Client: Which surface of the target does this nanobody cover?

Consultant: A mostly helical patch, with adjoining loops, on the seed-plant large ribosomal subunit protein uL22c. Every structure and binding effect discussed here is computed, not measured.

Client: These are the sequences, each numbered sequentially, without an antibody scheme.

Target: MVTKNSTRTEVKALAQNIHMSPFKARRVIDQIRGRSYEETLMILELMPYRAAFTILKLVYSAAANANNLGLNEAESFISKAEVNGGTVLKRLRPRARGRSYRIKRPTCHITIVLKDKSKNL

Starting nanobody: DVQLQESGGGLVQAGGSLRLSCAASGSLFSFFSTGWWRQAPGKEREFVARITLNGRITLADSVKGRFTISIDSAENTLALQMNRLKPEDTAVYYCFARGPKVYWGQGTQVTVSS

A model of the two together, with the target as the first chain:
């Protein structure tokens, strides 16, 4: 509450180390980037995919934080939506016949920013 | 799995009212959102109303001021009060709930005659 007079117009939510390929996450993220909060909910509510549920939870968390800070989530939009790859580095080891295998467990980090449209310049 | 069942649909004259209900086999408060979508013949399903876990209510512009969404916690039912109905409101109305999965009811027909 001490920062009530701040010029805060946006709220960030970050989900780290999500056990999901960045490619799958980006397919959902690309559908919501730049859309209003209401449109984003409508899109994600219809998507039965695991990535959509994960991203919906993140969007909801951002919206709840925005509401607690006095921002109008109903008048907000997805101003930033990013997926960054996060991989567990696996050592390349020589195997029989000189081949090596990489065992990849894809992970990603998802960033969502909600911005209040009423404060857009 | 969660079961959703709508009731309260029917035929009504323009200007009239209907109240739709959606009963859920699990607690409605366990979902991130619950609400209503509708589908008119030959059209894609369209959003009507939602209530989220934090109590935020959203209504489609076409129904603002006419429709009210609520949850009856004692009966664990989601309600849609529809007033000043128009022929354009004619559709099958679906209850939905969004948790880890998307849950839909079977739909209930609402027909508004002129």
């Amino acid at each position: 509450m001490v920062t009530k007079n701040s010029t805060r117009t946006e709220v960030k939510a970050l989900a780290q180390n999500i056990h999901m390929s960045p490619f799958k996450a980006r397919r959902v993220i690309d559908q919501i980037r730049g859309r209003s909060y209401e449109e984003t909910l409508m899109i994600l509510e219809l998507m039965p995919y695991r990535a959509a549920f994960t991203i919906l939870k993140l969007v909801y968390s951002a919206a709840a934080n925005a509401n607690n800070l006095g921002l109008n989530e109903a008048e907000s939009f997805i101003s930033k939506a990013e997926v960054n790859g996060g991989t567990v580095l696996k050592r390349l080891r020589p195997r029989a016949r000189g081949r090596s295998y990489r065992i990849k467990r894809p992970t990603c980090h998802i960033t969502i920013v909600l911005k209040d449209k009423s404060k857009n310049l | 799995d969660v079961q959703l069942q709508e009731s309260g649909g029917g035929l009504v004259q323009a200007g009239g009212s209907l109240r739709l209900s959606c009963a859920a086999s699990g607690s409605l408060f366990s979902f991130f959102s619950t609400g209503w979508w509708r589908q008119a013949p030959g059209k894609e399903r369209e959003f009507v109303a939602r209530i989220t876990l934090n109590g935020r209510i959203t209504l489609a512009d076409s129904v603002k001021g006419r429709f009210t969404i609520s949850i009856d916690s004692a009966e664990n039912t989601l309600a849609l009060q529809m007033n000043r109905l128009k022929p354009e409101d004619t559709a099958v109305y679906y209850c939905f709930a969004r948790g880890p999965k998307v849950y839909w009811g079977q739909g209930t027909q609402v027909t508004v005659s002129s």

Edits are always to the binder, and each mutant builds on the best design so far. What would you expect L53F, F96W and V102Y to do to binding?

Consultant: Probably weaken it. L53 in CDR2 grazes target Y60, while in CDR3, F96 rests on target E45 and V102 skims target E45 through P48. The mutant has no reliable pose. The larger rings may crowd the interface, but no single edit can be blamed.

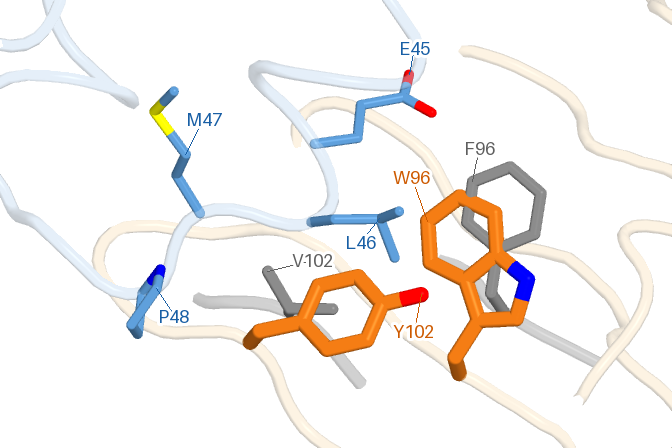
V102Y and F96W near target E45 through P48, with old side chains gray, new ones orange and target residues blue. Dashes in these pictures mark polar contacts in a single prediction; the text follows the consensus of the predictions, so the two can differ.

Client: What are T52F and K101A likely to do?

Consultant: Likely enhance binding, so both carry forward. In CDR2, T52 hardly reaches target Y60, whereas F52 packs against target L41 and Y60. CDR3 position 101 makes no lasting contact either way. The added hydrophobic packing plausibly outweighs binder N54's lost backbone hydrogen bond to target Y60.

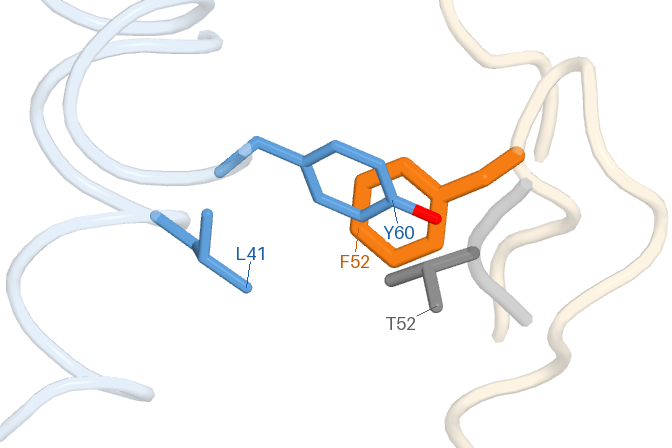
T52F beside target L41 and Y60.

Client: Rate L53Y with P100E: helps, hurts or neutral?

Consultant: Predicted to help, and both are kept. L53 has no steady contact now, but Y53 lies against target Y60, a favorable pairing of rings. In CDR3, E100 packs on target F53 as the proline does, and binder R98 regains contact with target E45. Either edit could contribute.

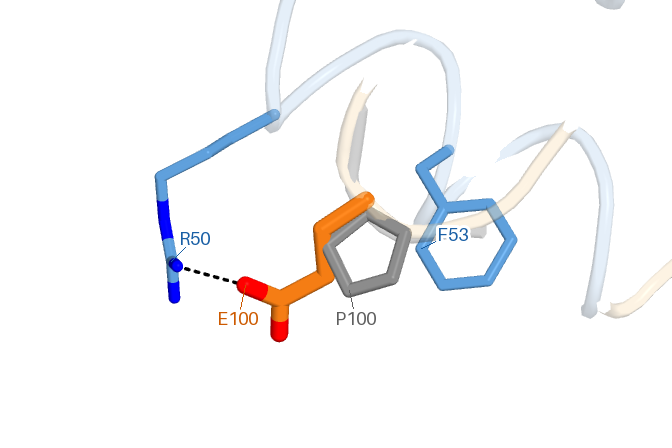
P100E beside target R50 and F53.

Client: How does F32Q with R50V compare with the best design so far?

Consultant: It probably underperforms badly. F32 in CDR1 sits against target F53, L56, K57 and Y60. Binder R50 in CDR2 packs on target L41 and forms a salt bridge with target E45. With both ring and charge removed, no dependable pose emerges.

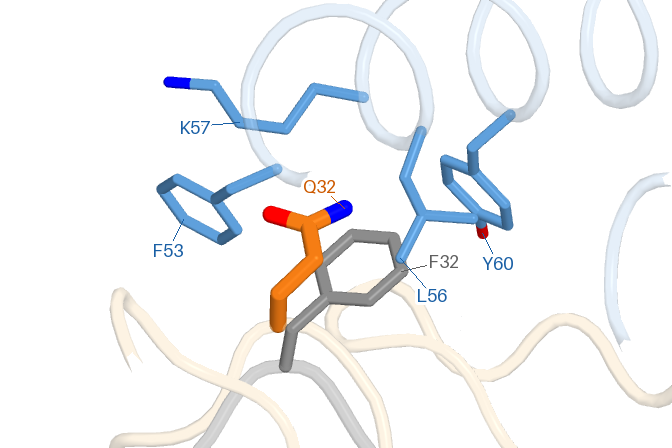
F32Q beside target F53, L56, K57 and Y60.

Client: What would you expect from F32I and N54P?

Consultant: Probably much weaker binding. I32 reaches the same four target residues as F32. In CDR2, however, P54 loses the hydrogen bond N54 now makes to target Y60, and binder Y53 trades packing there for a backbone hydrogen bond. Proline may distort the loop, though isoleucine could also fit less well.

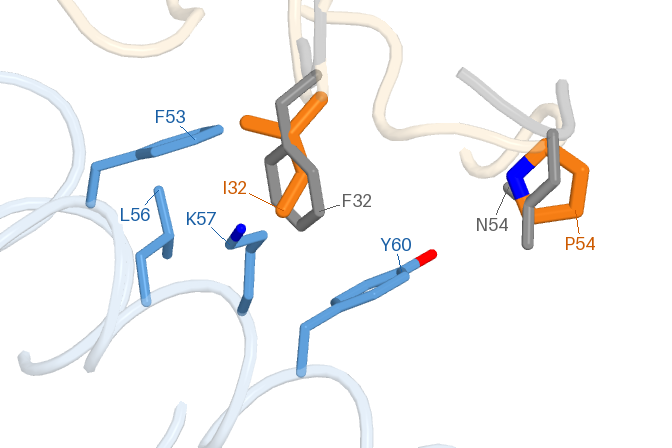
F32I and N54P with target F53, L56, K57 and Y60.

Client: What are R56Y and F96M likely to do?

Consultant: Likely nothing, so neither is adopted. R56 in CDR2 forms a salt bridge with target E73, which Y56 merely brushes. M96 packs on target E45 as F96 does. That bridge at the interface's edge seems dispensable.

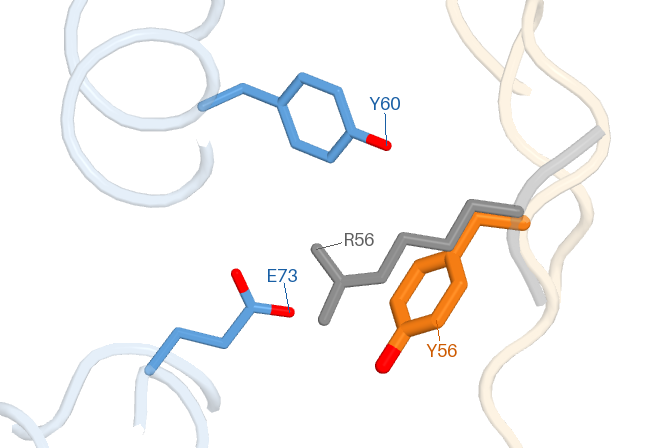
R56Y beside target Y60 and E73.

Client: Rate F32H, R56T and F96M.

Consultant: Predicted to hurt. H32 loses target K57, T56 gives up the bridge to target E73, and M96 stays on target E45. The previous mutant tolerates both M96 and a missing bridge, so suspicion falls on histidine, a more polar ring on a largely hydrophobic patch.

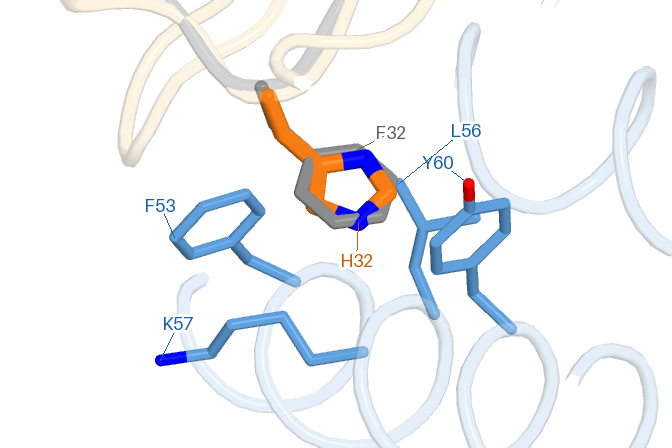
F32H beside target F53, L56, K57 and Y60.

Client: Evaluate F32D with V102Y against the best design so far.

Consultant: It probably falls far short, with no trustworthy pose. Aspartate brings charge to the patch F32 covers, and tyrosine adds bulk where V102 now meets target P48. Either could be responsible, as the other V102Y mutant also lacks a reliable pose.

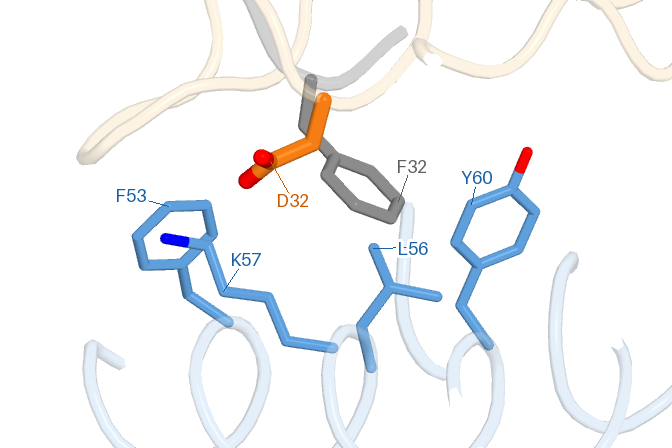
F32D beside target F53, L56, K57 and Y60.

Client: What would you expect L28I, R56K and G99N to do?

Consultant: Probably nothing, so the design stays as it is. CDR1 position 28 has no steady contact before or after. K56 preserves the salt bridge to target E73, and N99 in CDR3 grazes target F53 just as the glycine does.

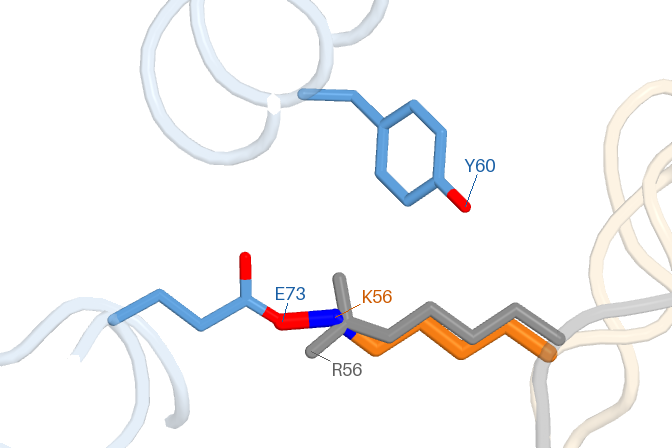
R56K beside target Y60 and E73.

Client: What are N54D, R56K and G99N likely to do?

Consultant: Likely enhance binding, and all three carry forward. D54 keeps the hydrogen bond to target Y60 and adds packing against it. K56 and N99 behave as in the previous, neutral mutant, which points to aspartate as the source of the gain. A carboxylate is a good hydrogen-bond acceptor.

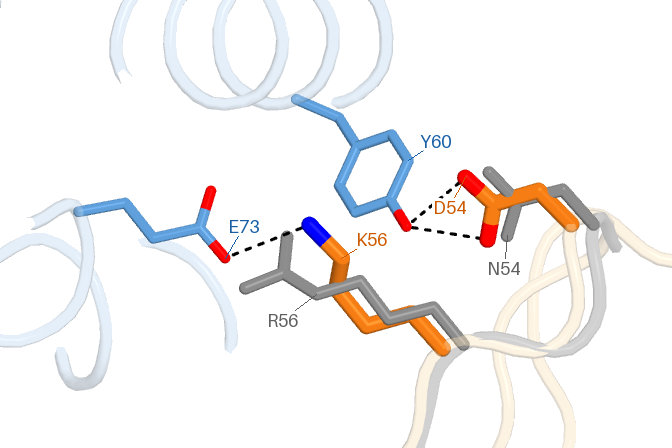
R56K and N54D beside target Y60 and E73.

Client: Rate F32L, R50Q and F96L.

Consultant: Predicted to hurt. L32 no longer reaches target Y60. Q50 replaces the salt bridge to target E45 with a hydrogen bond and loses target L41, while L96 stays on target E45. New contacts elsewhere, including binder F52 on target L56, apparently do not compensate.

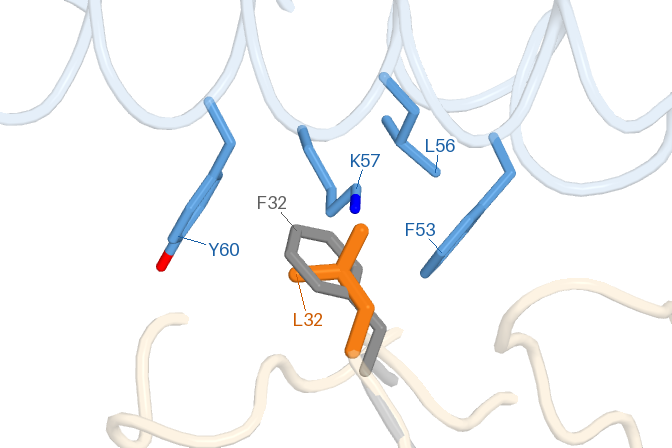
F32L beside target F53, L56, K57 and Y60.

Client: How does R50E with E100F compare?

Consultant: It probably does far worse, and its pose is uncertain. E50 puts a negative charge where arginine pairs with target E45, so repulsion is a natural explanation. Replacing E100, which lies on target F53, with a bulky ring may also contribute.

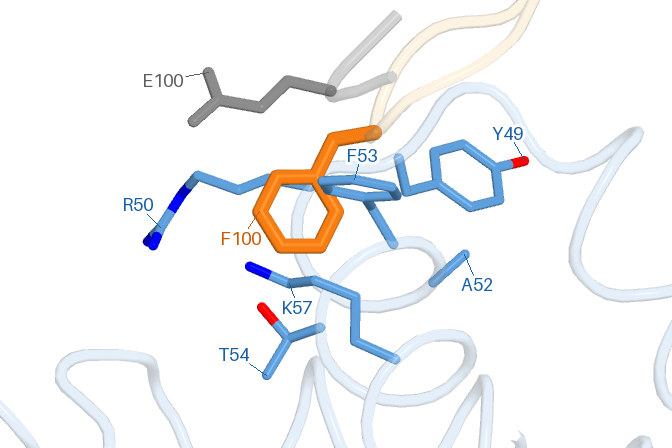
E100F laid onto the earlier design's pose, with target Y49, R50, A52, F53, T54 and K57.

Client: What would you expect from F32T and R50K?

Consultant: Probably a large loss of binding. T32 retains only target F53. K50 keeps the salt bridge to target E45 but loses arginine's packing there and on target L41. Charge alone seems insufficient when both side chains cover less surface.

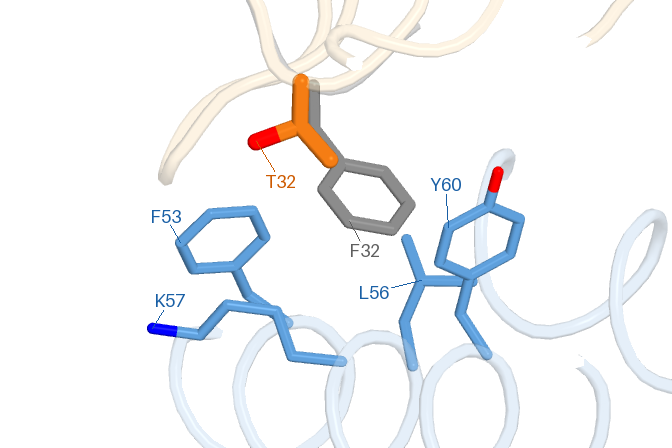
F32T beside target F53, L56, K57 and Y60.

Client: What are F32W and N99P likely to do?

Consultant: Likely diminish binding. W32 touches the same target residues as F32, and P99, like N99, only skims target F53. But binder S33 loses its hydrogen bond to target E45, binder W37 gains one, and binder R50 leaves target L41. The larger ring or stiffer loop may shift the fit.

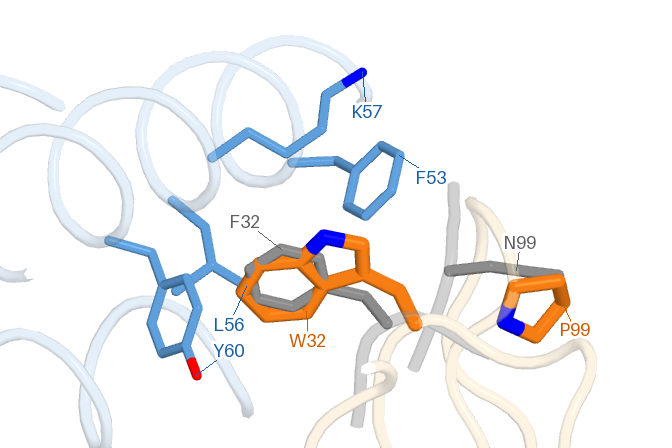
F32W and N99P with target F53, L56, K57 and Y60.

Client: Rate F32W, Y53H and R98N.

Consultant: Predicted to hurt. W32 loses target L56 here, and H53 makes only glancing contact with target Y60, where Y53 packs. R98 in CDR3 hydrogen-bonds to the backbone of target L44 and M47; the shorter N98 keeps just its packing on target F53. All three could matter.

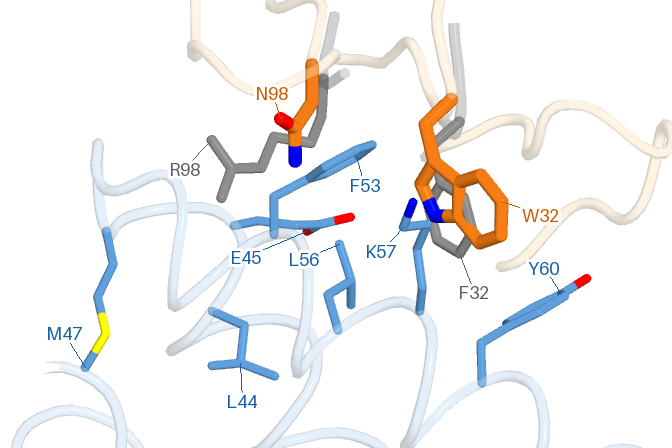
R98N and F32W with target L44, E45, M47, F53, L56, K57 and Y60.

Client: Evaluate Y53F with R98L against the best design so far.

Consultant: It probably underperforms. Binder F53 still lies on target Y60. L98 packs against target E45, F53 and L56, but its side chain cannot make arginine's hydrogen bonds. Binder S33 and V102 also lose contacts. Hydrophobic packing seems a poor substitute at 98, though the missing hydroxyl at 53 may count too.

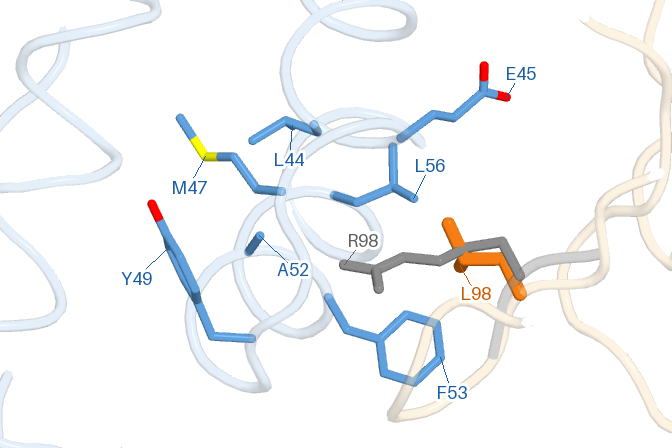
R98L with target L44, E45, M47, Y49, A52, F53 and L56.

Client: What would you expect from R50S and K56N?

Consultant: Probably weaker binding. S50 scarcely reaches target E45, losing the salt bridge and packing. N56 exchanges the bridge to target E73 for a hydrogen bond to target Y60. Since losing that outer bridge is tolerated with R56Y, binder position 50 is the likelier cause.

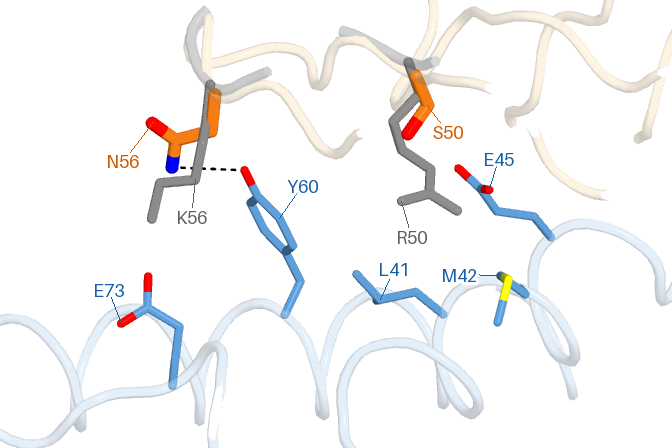
R50S and K56N with target L41, M42, E45, Y60 and E73.

Client: What are F32L, Y53W and D54G likely to do?

Consultant: Likely diminish binding sharply. L32 loses target Y60, W53 swaps packing on it for a backbone hydrogen bond, and G54 makes no lasting contact. Loosening the hold on one tyrosine from several sides plausibly explains the size of the drop.

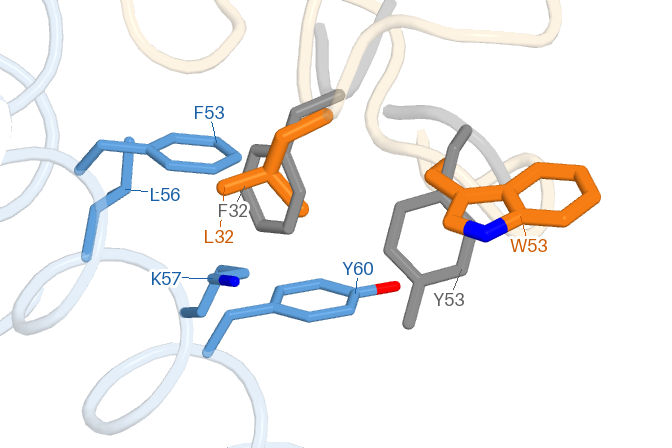
F32L and Y53W with target F53, L56, K57 and Y60.

Client: Rate F96M, E100D and V102M.

Consultant: Predicted neutral, so they are not kept. M96 eases away from target E45, D100 stays on target F53, and M102 adds target L46 to valine's contact with target P48. Binder R98 loses its bond to target L44. Small gains and losses may cancel.

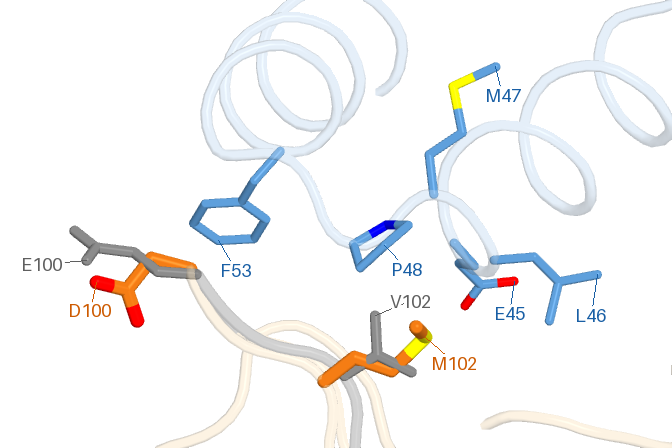
V102M and E100D with target E45 through P48 and F53.

Client: Which design comes out best overall?

Consultant: The one carrying T52F, L53Y, N54D, R56K, G99N, P100E and K101A. It has a confidently modelled interface and is predicted to bind far better than the starting nanobody.

Final design: DVQLQESGGGLVQAGGSLRLSCAASGSLFSFFSTGWWRQAPGKEREFVARIFYDGKITLADSVKGRFTISIDSAENTLALQMNRLKPEDTAVYYCFARNEAVYWGQGTQVTVSS

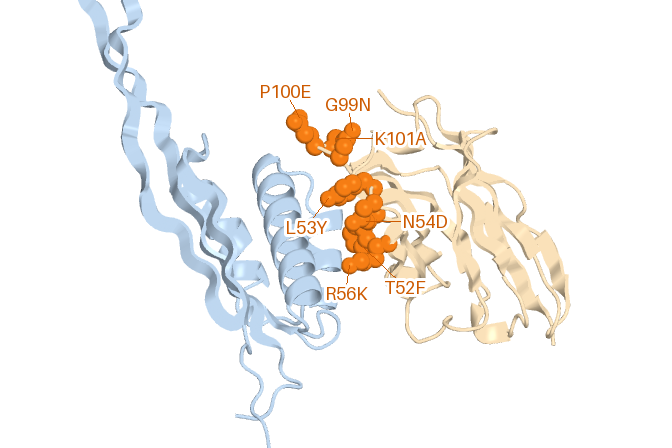
The final complex, with the target pale blue, the binder pale orange and side chains that differ from the start as orange spheres.

Client: What does this target want from a binder?

Consultant: The predictions favor phenylalanine at binder 32, covering target F53, L56, K57 and Y60. They favor surrounding target Y60 with aromatics at binder 52 and 53 and a hydrogen-bonding aspartate at 54. Arginine suits binder 50, pairing with target E45, and binder 98, reaching the backbone of target L44 and M47. Binder S33 also bonds to target E45, while framework W37, F47 and W104 cover target M42 and L46, though these positions are untested.

Binder 56 looks tolerant, as do modest changes at 96, 100 and 102. The predictions discourage replacing binder F32, R50 or R98, especially with small side chains or acids at 32 and 50, and discourage proline or glycine at 54 and tyrosine at 102. Every mutant combines edits, so these single-position preferences remain inferences.